# Side-chain replacements in an antibody Fv against an MCM OB domain-containing protein

The target was a bacterial MCM OB domain-containing protein, possibly a single domain of it. Its site combined an aromatic strand, a nearby helix and several charged side chains.

Target sequence: MKRPSPEKLREWQSRARLKNAIVPFFFEVFPTKVLIICGECRREFQRNLIPRVDEPTFICPEESCRARNWVPVRFDFK

Starting Fv: VH: QVQLQESGPGLVKPSQTLSLTCSFSGFSATNYNYYDGWIRQPSGKGLEWLAYISSRGRTSYNPSLKSRLTISKDTSKNQVSLKITSVTAADTAVYFCARLVPWQETYWGQGTLVTVSS VL: DIQMTQSTSSLSASVGDRVTITCRASQRIFNLLAWYQQKPGKAVKLLIYYADILQSGVPSRFSGSGSGTDYTLTISSLQQEDFATYFCQQNRELRVTFGQGTKLEIK

Folding the sequences together gives this model.
Amino acid sequence: MKRPSPEKLREWQSRARLKNAIVPFFFEVFPTKVLIICGECRREFQRNLIPRVDEPTFICPEESCRARNWVPVRFDFK
Amino acid sequence: QVQLQESGPGLVKPSQTLSLTCSFSGFSATNYNYYDGWIRQPSGKGLEWLAYISSRGRTSYNPSLKSRLTISKDTSKNQVSLKITSVTAADTAVYFCARLVPWQETYWGQGTLVTVSS
Amino acid sequence: DIQMTQSTSSLSASVGDRVTITCRASQRIFNLLAWYQQKPGKAVKLLIYYADILQSGVPSRFSGSGSGTDYTLTISSLQQEDFATYFCQQNRELRVTFGQGTKLEIK
């Protein structure tokens, strides 16, 4: 899904805030990885999806940023 | 409804500092991430990004202008400001403010003309 | 920097025509592309974001498509009010950049 509804986006942002995190600027899900564009500095990075972990939080690798990016994905396969 | 409104001096003399303010209204109070920024358009020319400030305060500047630009925000007034020092005729343009929310559309102000002239 | 190129600076067309405007990015932008309309002396008006999502209130004759580096804006049946300049914009990077514009003129 490329774009959440306004209601879904508010839900994402509420859930991210509970984790002291932000919603990514962009993300794309691959079978074992997620590509993330940091919601703070727009640094592109990839992370492996973690078995049995839904809605993971990943720290931006940019040293001056390090924002926590909460990703609204479910781990269905791995 | 959501509105962005630029406020500026209209006319500025060369070498002075140009100050612009963008006022936001109709946005819900929120802790989610967004970016506020300034874009300008000289007459008959394209659009040029100047600066962004994130909801968390991170700034980013167009490198060709960086030494002359300062972006800041005042969250209590729902305002974002841009200063451009040492202006010349090349800074004459319509100045737009914008708000980008990830996964949503970008919201734009209507623009304010600033003329740099003696 | 990601450069945005609109290879056509102006187009002539008649009311009722199907018009396609193209935009190319210097690198992959993940559909993080918007299309804007601008009439002389007016603010930019957002038409399309995320490459293919129609902004609320924009007529359905406007559509966007593309992926990777190549993107298009299509007007399926041109109306009198559609004569304007059209810009693409990437927001993949913090340093957003714009195409130089394509002016759509009455034939």
């Amino acid at each position: 899904m490329k774009r959440p509804s306004p209601e879904k986006l508010r839900e994402w942002q509420s859930r991210a805030r509970l984790k002291n995190a932000i919603v990514p600027f962009f993300f794309e899900v691959f079978p074992t990885k997620v590509l993330i564009i940091c919601g703070e500095c727009r640094r592109e990075f990839q992370r492996n999806l973690i078995p049995r972990v839904d809605e993971p939080t990943f720290i931006c690798p940019e040293e001056s940023c390090r924002a926590r990016n909460w990703v609204p994905v479910r781990f269905d396969f791995k | 409804q959501v509105q962005l409104q630029e406020s500026g001096p209209g006319l500025v003399k060369p070498s002075q500092t140009l100050s612009l303010t963008c006022s936001f209204s109709g946005f819900s109070a929120t802790n989610y991430n967004y970016y506020d920024g300034w874009i300008r358009q000289p007459s008959g020319k394209g659009l040029e990004w100047l600066a962004y400030i994130s909801s968390r305060g991170r700034t980013s500047y167009n490198p060709s202008l960086k030494s002359r630009l300062t972006i800041s925000k005042d969250t209590s007034k729902n305002q974002v400001s841009l200063k451009i020092t040492s202006v010349t005729a090349a800074d004459t343009a319509v100045y737009f403010c914008a708000r980008l929310v990830p996964w949503q559309e970008t919201y734009w102000g209507q623009g304010t003309l600033v003329t740099v002239s003696s | 920097d990601i450069q945005m190129t609109q290879s056509t600076s102006s187009l002539s067309a008649s009311v009722g025509d199907r018009v396609t405007i193209t935009c190319r990015a210097s690198q992959r932008i993940f559909n993080l592309l918007a299309w804007y309309q601008q009439k002389p002396g007016k603010a930019v008006k957002l038409l399309i974001y995320y490459a293919d999502i129609l902004q609320s209130g924009v007529p359905s004759r406007f559509s966007g498509s593309g992926s990777g580096t190549d993107y298009t804006l299509t007007i399926s049946s041109l109306q009198q009010e559609d004569f304007a300049t059209y810009f693409c914009q990437q927001n993949r990077e913090l340093r957003v950049t714009f195409g130089q514009g394509t002016k759509l003129e009455i034939k």

All structures and binding outcomes here were computed, not measured. Binder residues carry H: or L: for the heavy or light chain, target residues have no prefix, and numbering is sequential along each chain.

## Round 1: L:Arg28Phe + L:Phe30Asp + L:Ile53Val

In the starting parent sequence, L:Phe30 lay against Phe26, Leu35, Ile37 and Glu44, L:Ile53 touched Arg3, and L:Arg28 had no steady partner. Introducing these replacements lowered predicted affinity, and they were dropped.

L:Asp30 kept only Phe26 and sat near the like-charged Glu28, while contacts at the other two positions were unchanged. Lost hydrophobic cover and charge repulsion probably contributed.

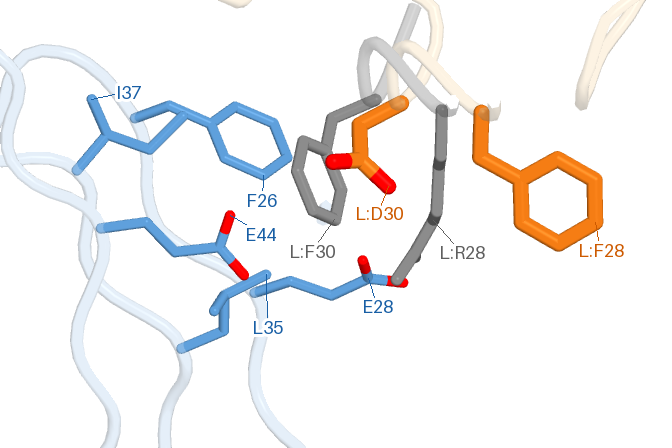
L:Phe30Asp and L:Arg28Phe, with old side chains gray, new ones orange, and target Phe26, Glu28, Leu35, Ile37 and Glu44 blue. Dashes in these pictures mark polar contacts in a single prediction; the text counts only contacts that most of the models share.

## Round 2: H:Asn33Gln

H:Asn33, in CDR-H1, touched Ile22 and hydrogen-bonded to the Val23 and Gly39 backbone. Modelled binding showed a gain over the parent sequence, and the replacement was kept.

The longer amide preserved those interactions, and H:Arg56 gained contact with Ile22. Such similar contacts did not clearly explain the gain.

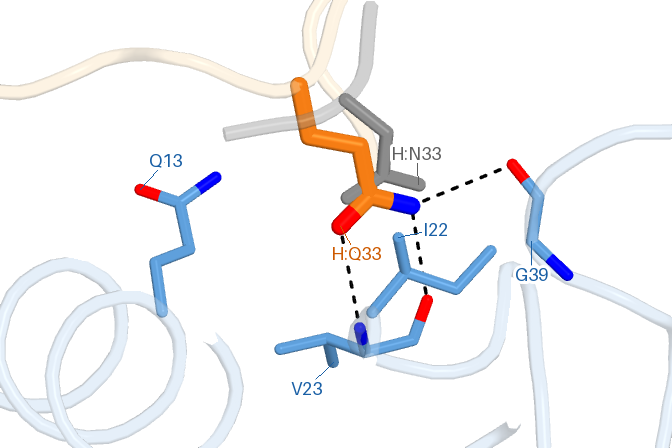
H:Asn33Gln with target Ile22, Val23 and Gly39.

## Round 3: H:Asn31Ser + H:Leu100Glu + L:Ile53Trp

H:Asn31 grazed Gln13, H:Leu100 in CDR-H3 rested on Phe25, and L:Ile53 met Arg3. The variant was predicted to bind more strongly and became the parent sequence.

H:Glu100 retained Phe25 and formed a salt bridge with Arg42, L:Trp53 added Pro4, and H:Ser31 made no lasting contact. The charge pair plausibly helped, although no replacement was tested alone.

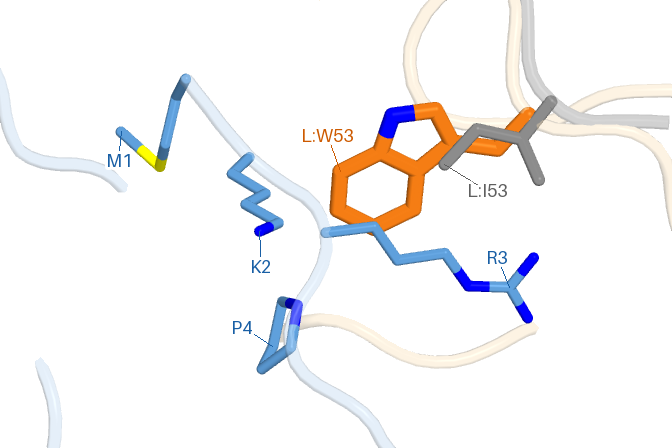
L:Ile53Trp with target Arg3 and Pro4.

## Round 4: H:Gln33Arg + L:Trp53Ile + L:Glu93Met

H:Gln33 bonded to the Val23 and Gly39 backbone, L:Trp53 covered Arg3 and Pro4, and the L:Glu93 backbone bonded to Arg42. Compared with the parent sequence, this binder showed a large loss of computed affinity and was discarded.

Those hydrogen bonds and the Pro4 contact disappeared. H:Arg33 still touched Ile22, but its long, charged side chain probably could not substitute for the amide.

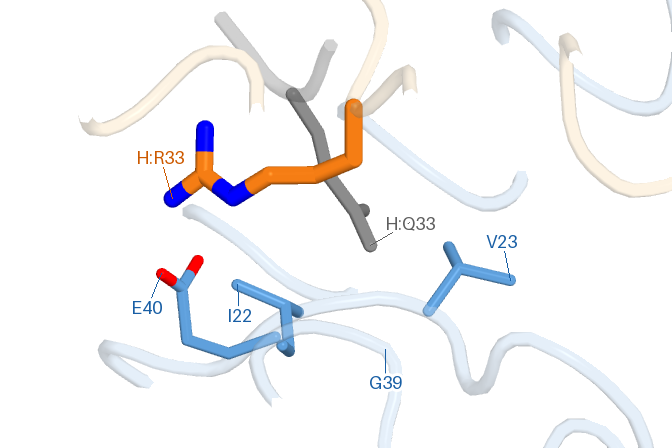
H:Gln33Arg with target Ile22, Val23 and Gly39.

## Round 5: H:Tyr32Glu + H:Tyr35Trp + L:Trp53Thr

H:Tyr32 contacted Gln13, Arg17 and Ala21, and L:Trp53 covered Arg3 and Pro4. H:Tyr35 bonded to the Gly39 and Glu40 backbone and touched Arg42. These replacements left predicted binding about as it was and were not adopted.

H:Glu32 paired with Arg17, H:Trp35 reached Phe25, and L:Thr53 hydrogen-bonded to Arg3. Losses, including the salt bridge from L:Arg28 to Glu44, may have offset these additions.

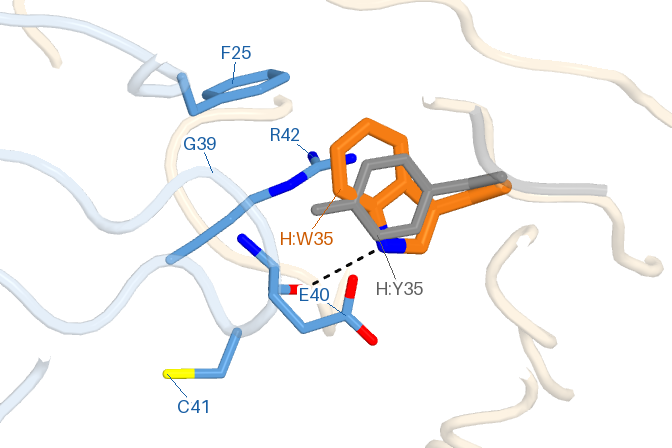
H:Tyr35Trp with target Phe25, Gly39, Glu40 and Arg42.

## Round 6: H:Pro102Leu

H:Pro102, in CDR-H3, rested on Phe25. Introducing leucine kept predicted affinity about level, so the parent sequence stayed.

Leucine also reached Val23, but H:Gln33 lost its Gly39 bond and H:Trp103 left Phe26, suggesting an even trade.

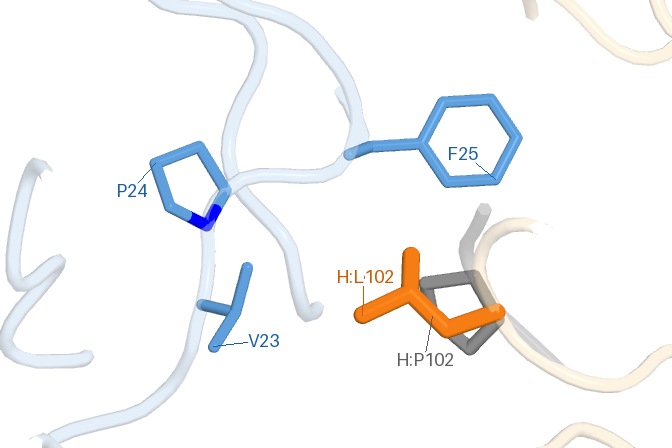
H:Pro102Leu with target Val23, Pro24 and Phe25.

## Round 7: H:Gln33Val + H:Tyr35Ala + H:Glu100Trp

H:Gln33 and H:Tyr35 bonded to target backbone at Val23, Gly39 and Glu40, while H:Glu100 paired with Arg42. Modelled binding showed a large loss relative to the parent sequence, which was retained.

H:Val33 touched only Ile22, and H:Ala35 and H:Trp100 scarcely reached Arg42. Removing the hydrogen-bonding groups and the complementary charge together was the likely cause.

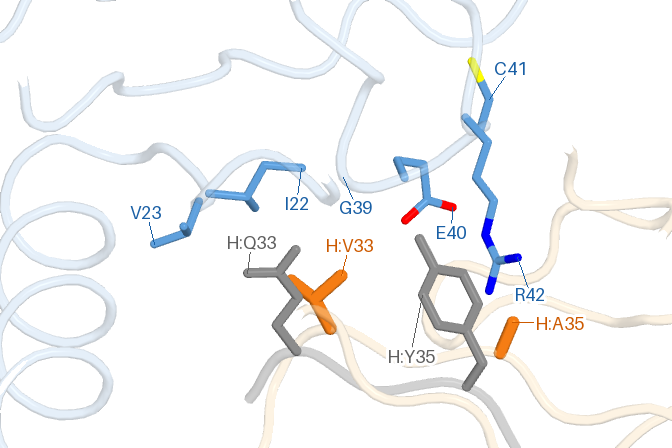
H:Gln33Val and H:Tyr35Ala with target Ile22, Val23, Gly39, Glu40 and Arg42.

## Round 8: H:Tyr32Ser + H:Tyr35Trp + H:Trp103Tyr

H:Tyr32 lay against the helix and H:Tyr35 against Glu40 and Arg42. H:Trp103 nestled among Met1, Pro4, Leu9, Trp12 and Phe25 through Phe27. The variant was expected to bind on par with the parent sequence and was set aside.

H:Ser32 disengaged, and H:Tyr103 lost the phenylalanines but kept a bond to the Pro24 backbone. Contact between H:Trp35 and Phe25 may have compensated.

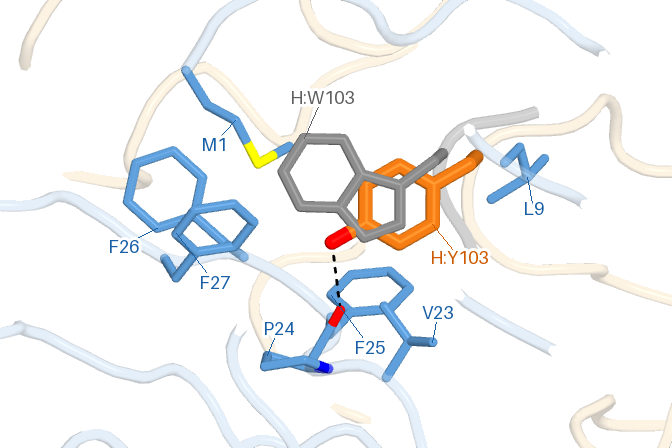
H:Trp103Tyr with target Leu9, Pro24, Phe25, Phe26 and Phe27.

## Round 9: H:Arg58Tyr

H:Arg58, in CDR-H2, lay along Glu40 and Cys41 and hydrogen-bonded to Ser64. Against the parent sequence, the variant showed essentially no change in computed affinity and was not kept.

Tyrosine lost the Ser64 backbone bond, retained the side-chain bond and added Cys65. Positive charge therefore seemed dispensable here.

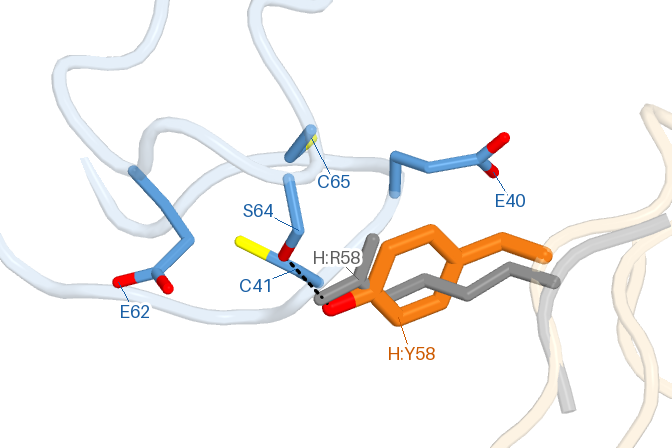
H:Arg58Tyr with target Glu40, Cys41, Ser64 and Cys65.

## Round 10: H:Tyr32Thr + H:Gln104Gly + L:Trp53Thr

H:Tyr32 met Gln13, Arg17 and Ala21, H:Gln104 touched Leu9, and L:Trp53 covered Arg3 and Pro4. These replacements left modelled binding roughly unchanged, and the parent sequence stood.

H:Thr32 kept Arg17, L:Thr53 kept Arg3, and H:Gly104 merely brushed Phe25. H:Pro102 took over the Leu9 contact, perhaps cushioning the loss of bulk.

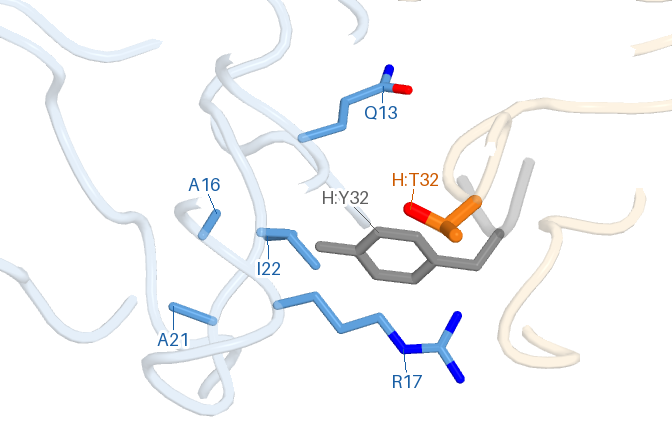
H:Tyr32Thr with target Gln13, Arg17 and Ala21.

## Round 11: L:Arg92Lys

L:Arg92, in CDR-L3, touched Ile37, bonded to the Arg42 backbone and paired with Glu44. Introducing lysine roughly maintained predicted affinity, and arginine stayed.

Lysine lost only the backbone bond, suggesting that a long, positive side chain sufficed.

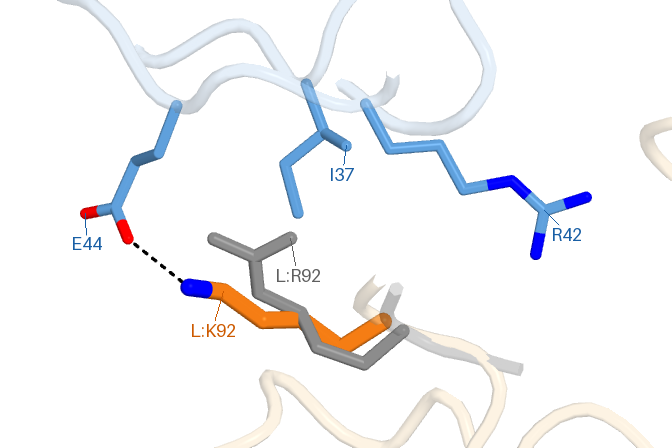
L:Arg92Lys with target Ile37, Arg42 and Glu44.

## Round 12: H:Tyr32Pro + L:Trp53Thr + L:Asn91Tyr

H:Tyr32 leaned on the helix, L:Trp53 on Arg3 and Pro4, and L:Asn91 on Phe25. The binding prediction was near parity with the parent sequence, so nothing was carried forward.

H:Pro32 kept Gln13, and L:Thr53 kept Arg3. L:Tyr91 preserved the Phe25 contact and a bond to Arg42, the latter probably because it came from the binder's backbone.

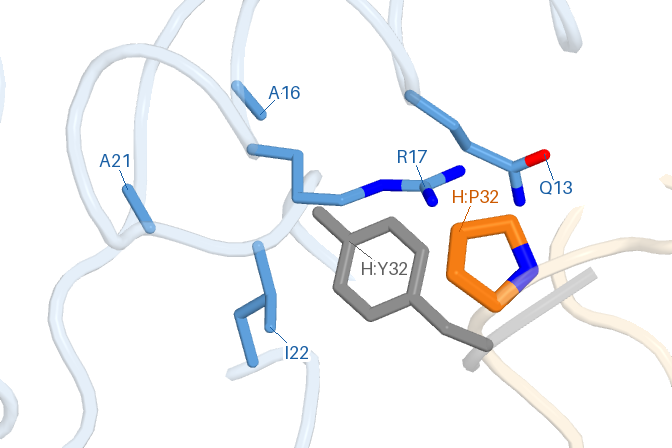
H:Tyr32Pro with target Gln13, Arg17 and Ala21.

## Round 13: H:Tyr35Trp + H:Pro102Leu + L:Trp53Thr

H:Tyr35 engaged Gly39, Glu40 and Arg42, H:Pro102 touched Phe25, and L:Trp53 covered Arg3 and Pro4. The variant was predicted to bind more strongly and became the parent sequence.

H:Trp35 added Phe25 while keeping the Glu40 backbone bond, H:Leu102 spanned Val23 and Phe25, and L:Thr53 hydrogen-bonded to Arg3. Each replacement had appeared earlier without a gain, so the benefit seemed to depend on the combination, perhaps through fuller burial of Phe25.

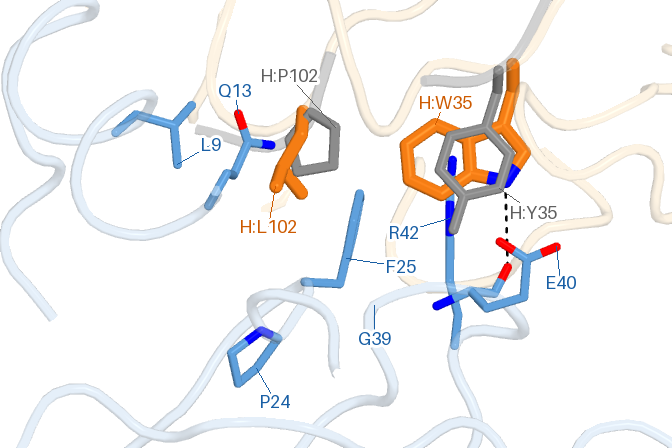
H:Tyr35Trp and H:Pro102Leu with target Phe25, Gly39, Glu40 and Arg42.

## Round 14: H:Tyr32Glu + H:Arg58Tyr + L:Asn91Tyr

H:Tyr32 contacted Gln13 and Arg17, H:Arg58 met Glu40, Cys41, Ser64 and Cys65, and the L:Asn91 backbone bonded to Arg42. Compared with the parent sequence, this binder showed little change in computed affinity and was not adopted.

H:Glu32 formed a salt bridge with Arg17, H:Tyr58 kept the same neighbours, and L:Tyr91 reached Phe25. L:Glu93 lost its Arg42 bond, possibly cancelling any benefit.

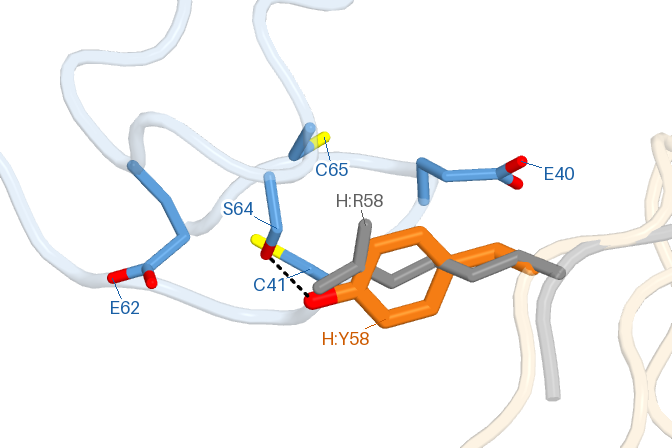
H:Arg58Tyr with target Glu40, Cys41, Ser64 and Cys65.

## Round 15: H:Tyr32Leu + L:Phe30Trp + L:Leu94Ile

H:Tyr32 contacted Gln13 and Arg17, L:Phe30 covered Phe26, Leu35, Ile37 and Glu44, and L:Leu94 touched Cys41 and Arg42. These replacements left predicted binding about the same and were not kept.

H:Leu32 lost Arg17, and L:Ile94 lost Cys41. L:Trp30 left Ile37 but hydrogen-bonded to Glu44 and still covered Phe26 and Leu35, suggesting that another aromatic ring could serve there.

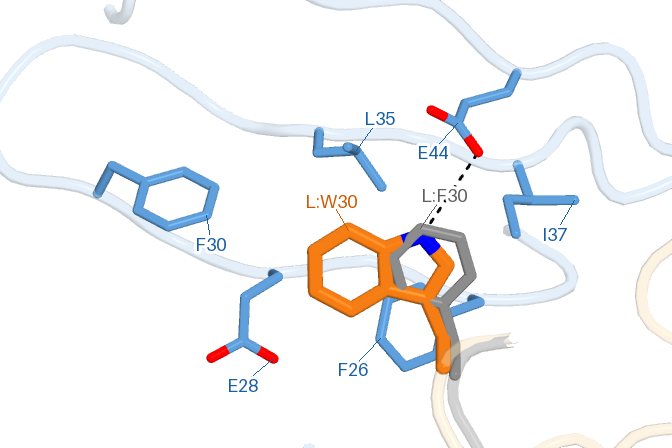
L:Phe30Trp with target Phe26, Leu35, Ile37 and Glu44.

## The resulting design and the target's preferences

The best design came from round 13 and carried H:Asn31Ser + H:Asn33Gln + H:Tyr35Trp + H:Leu100Glu + H:Pro102Leu + L:Ile53Thr. It was predicted to bind far better than the start, with a confidently modelled interface.

Final Fv: VH: QVQLQESGPGLVKPSQTLSLTCSFSGFSATSYQYWDGWIRQPSGKGLEWLAYISSRGRTSYNPSLKSRLTISKDTSKNQVSLKITSVTAADTAVYFCAREVLWQETYWGQGTLVTVSS VL: DIQMTQSTSSLSASVGDRVTITCRASQRIFNLLAWYQQKPGKAVKLLIYYADTLQSGVPSRFSGSGSGTDYTLTISSLQQEDFATYFCQQNRELRVTFGQGTKLEIK

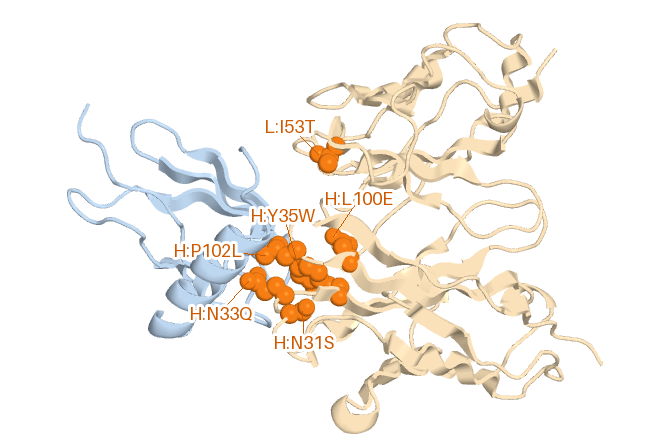
The final complex, with the target pale blue, the binder pale orange and side chains differing from the start as orange spheres.

The predictions favored hydrophobic cover over the target's aromatic strand: H:Trp35, H:Leu102 and H:Trp103 together around Phe25, and an aromatic residue at L:30 over Phe26 and Leu35. Around this core, they favored glutamine at H:33 for bonding to target backbone, an acid at H:100 facing Arg42, and arginine or lysine at L:92 facing Glu44. Of the retained replacements, only H:Asn33Gln gave a predicted gain when tried alone.

H:32 accepted varied side chains in combined replacements, and H:58, H:103 and L:91 accepted tyrosine. Judging from grouped changes, the predictions argued against aspartate at L:30 near Glu28, arginine or valine at H:33, and stripping the polar contacts from H:35 and H:100.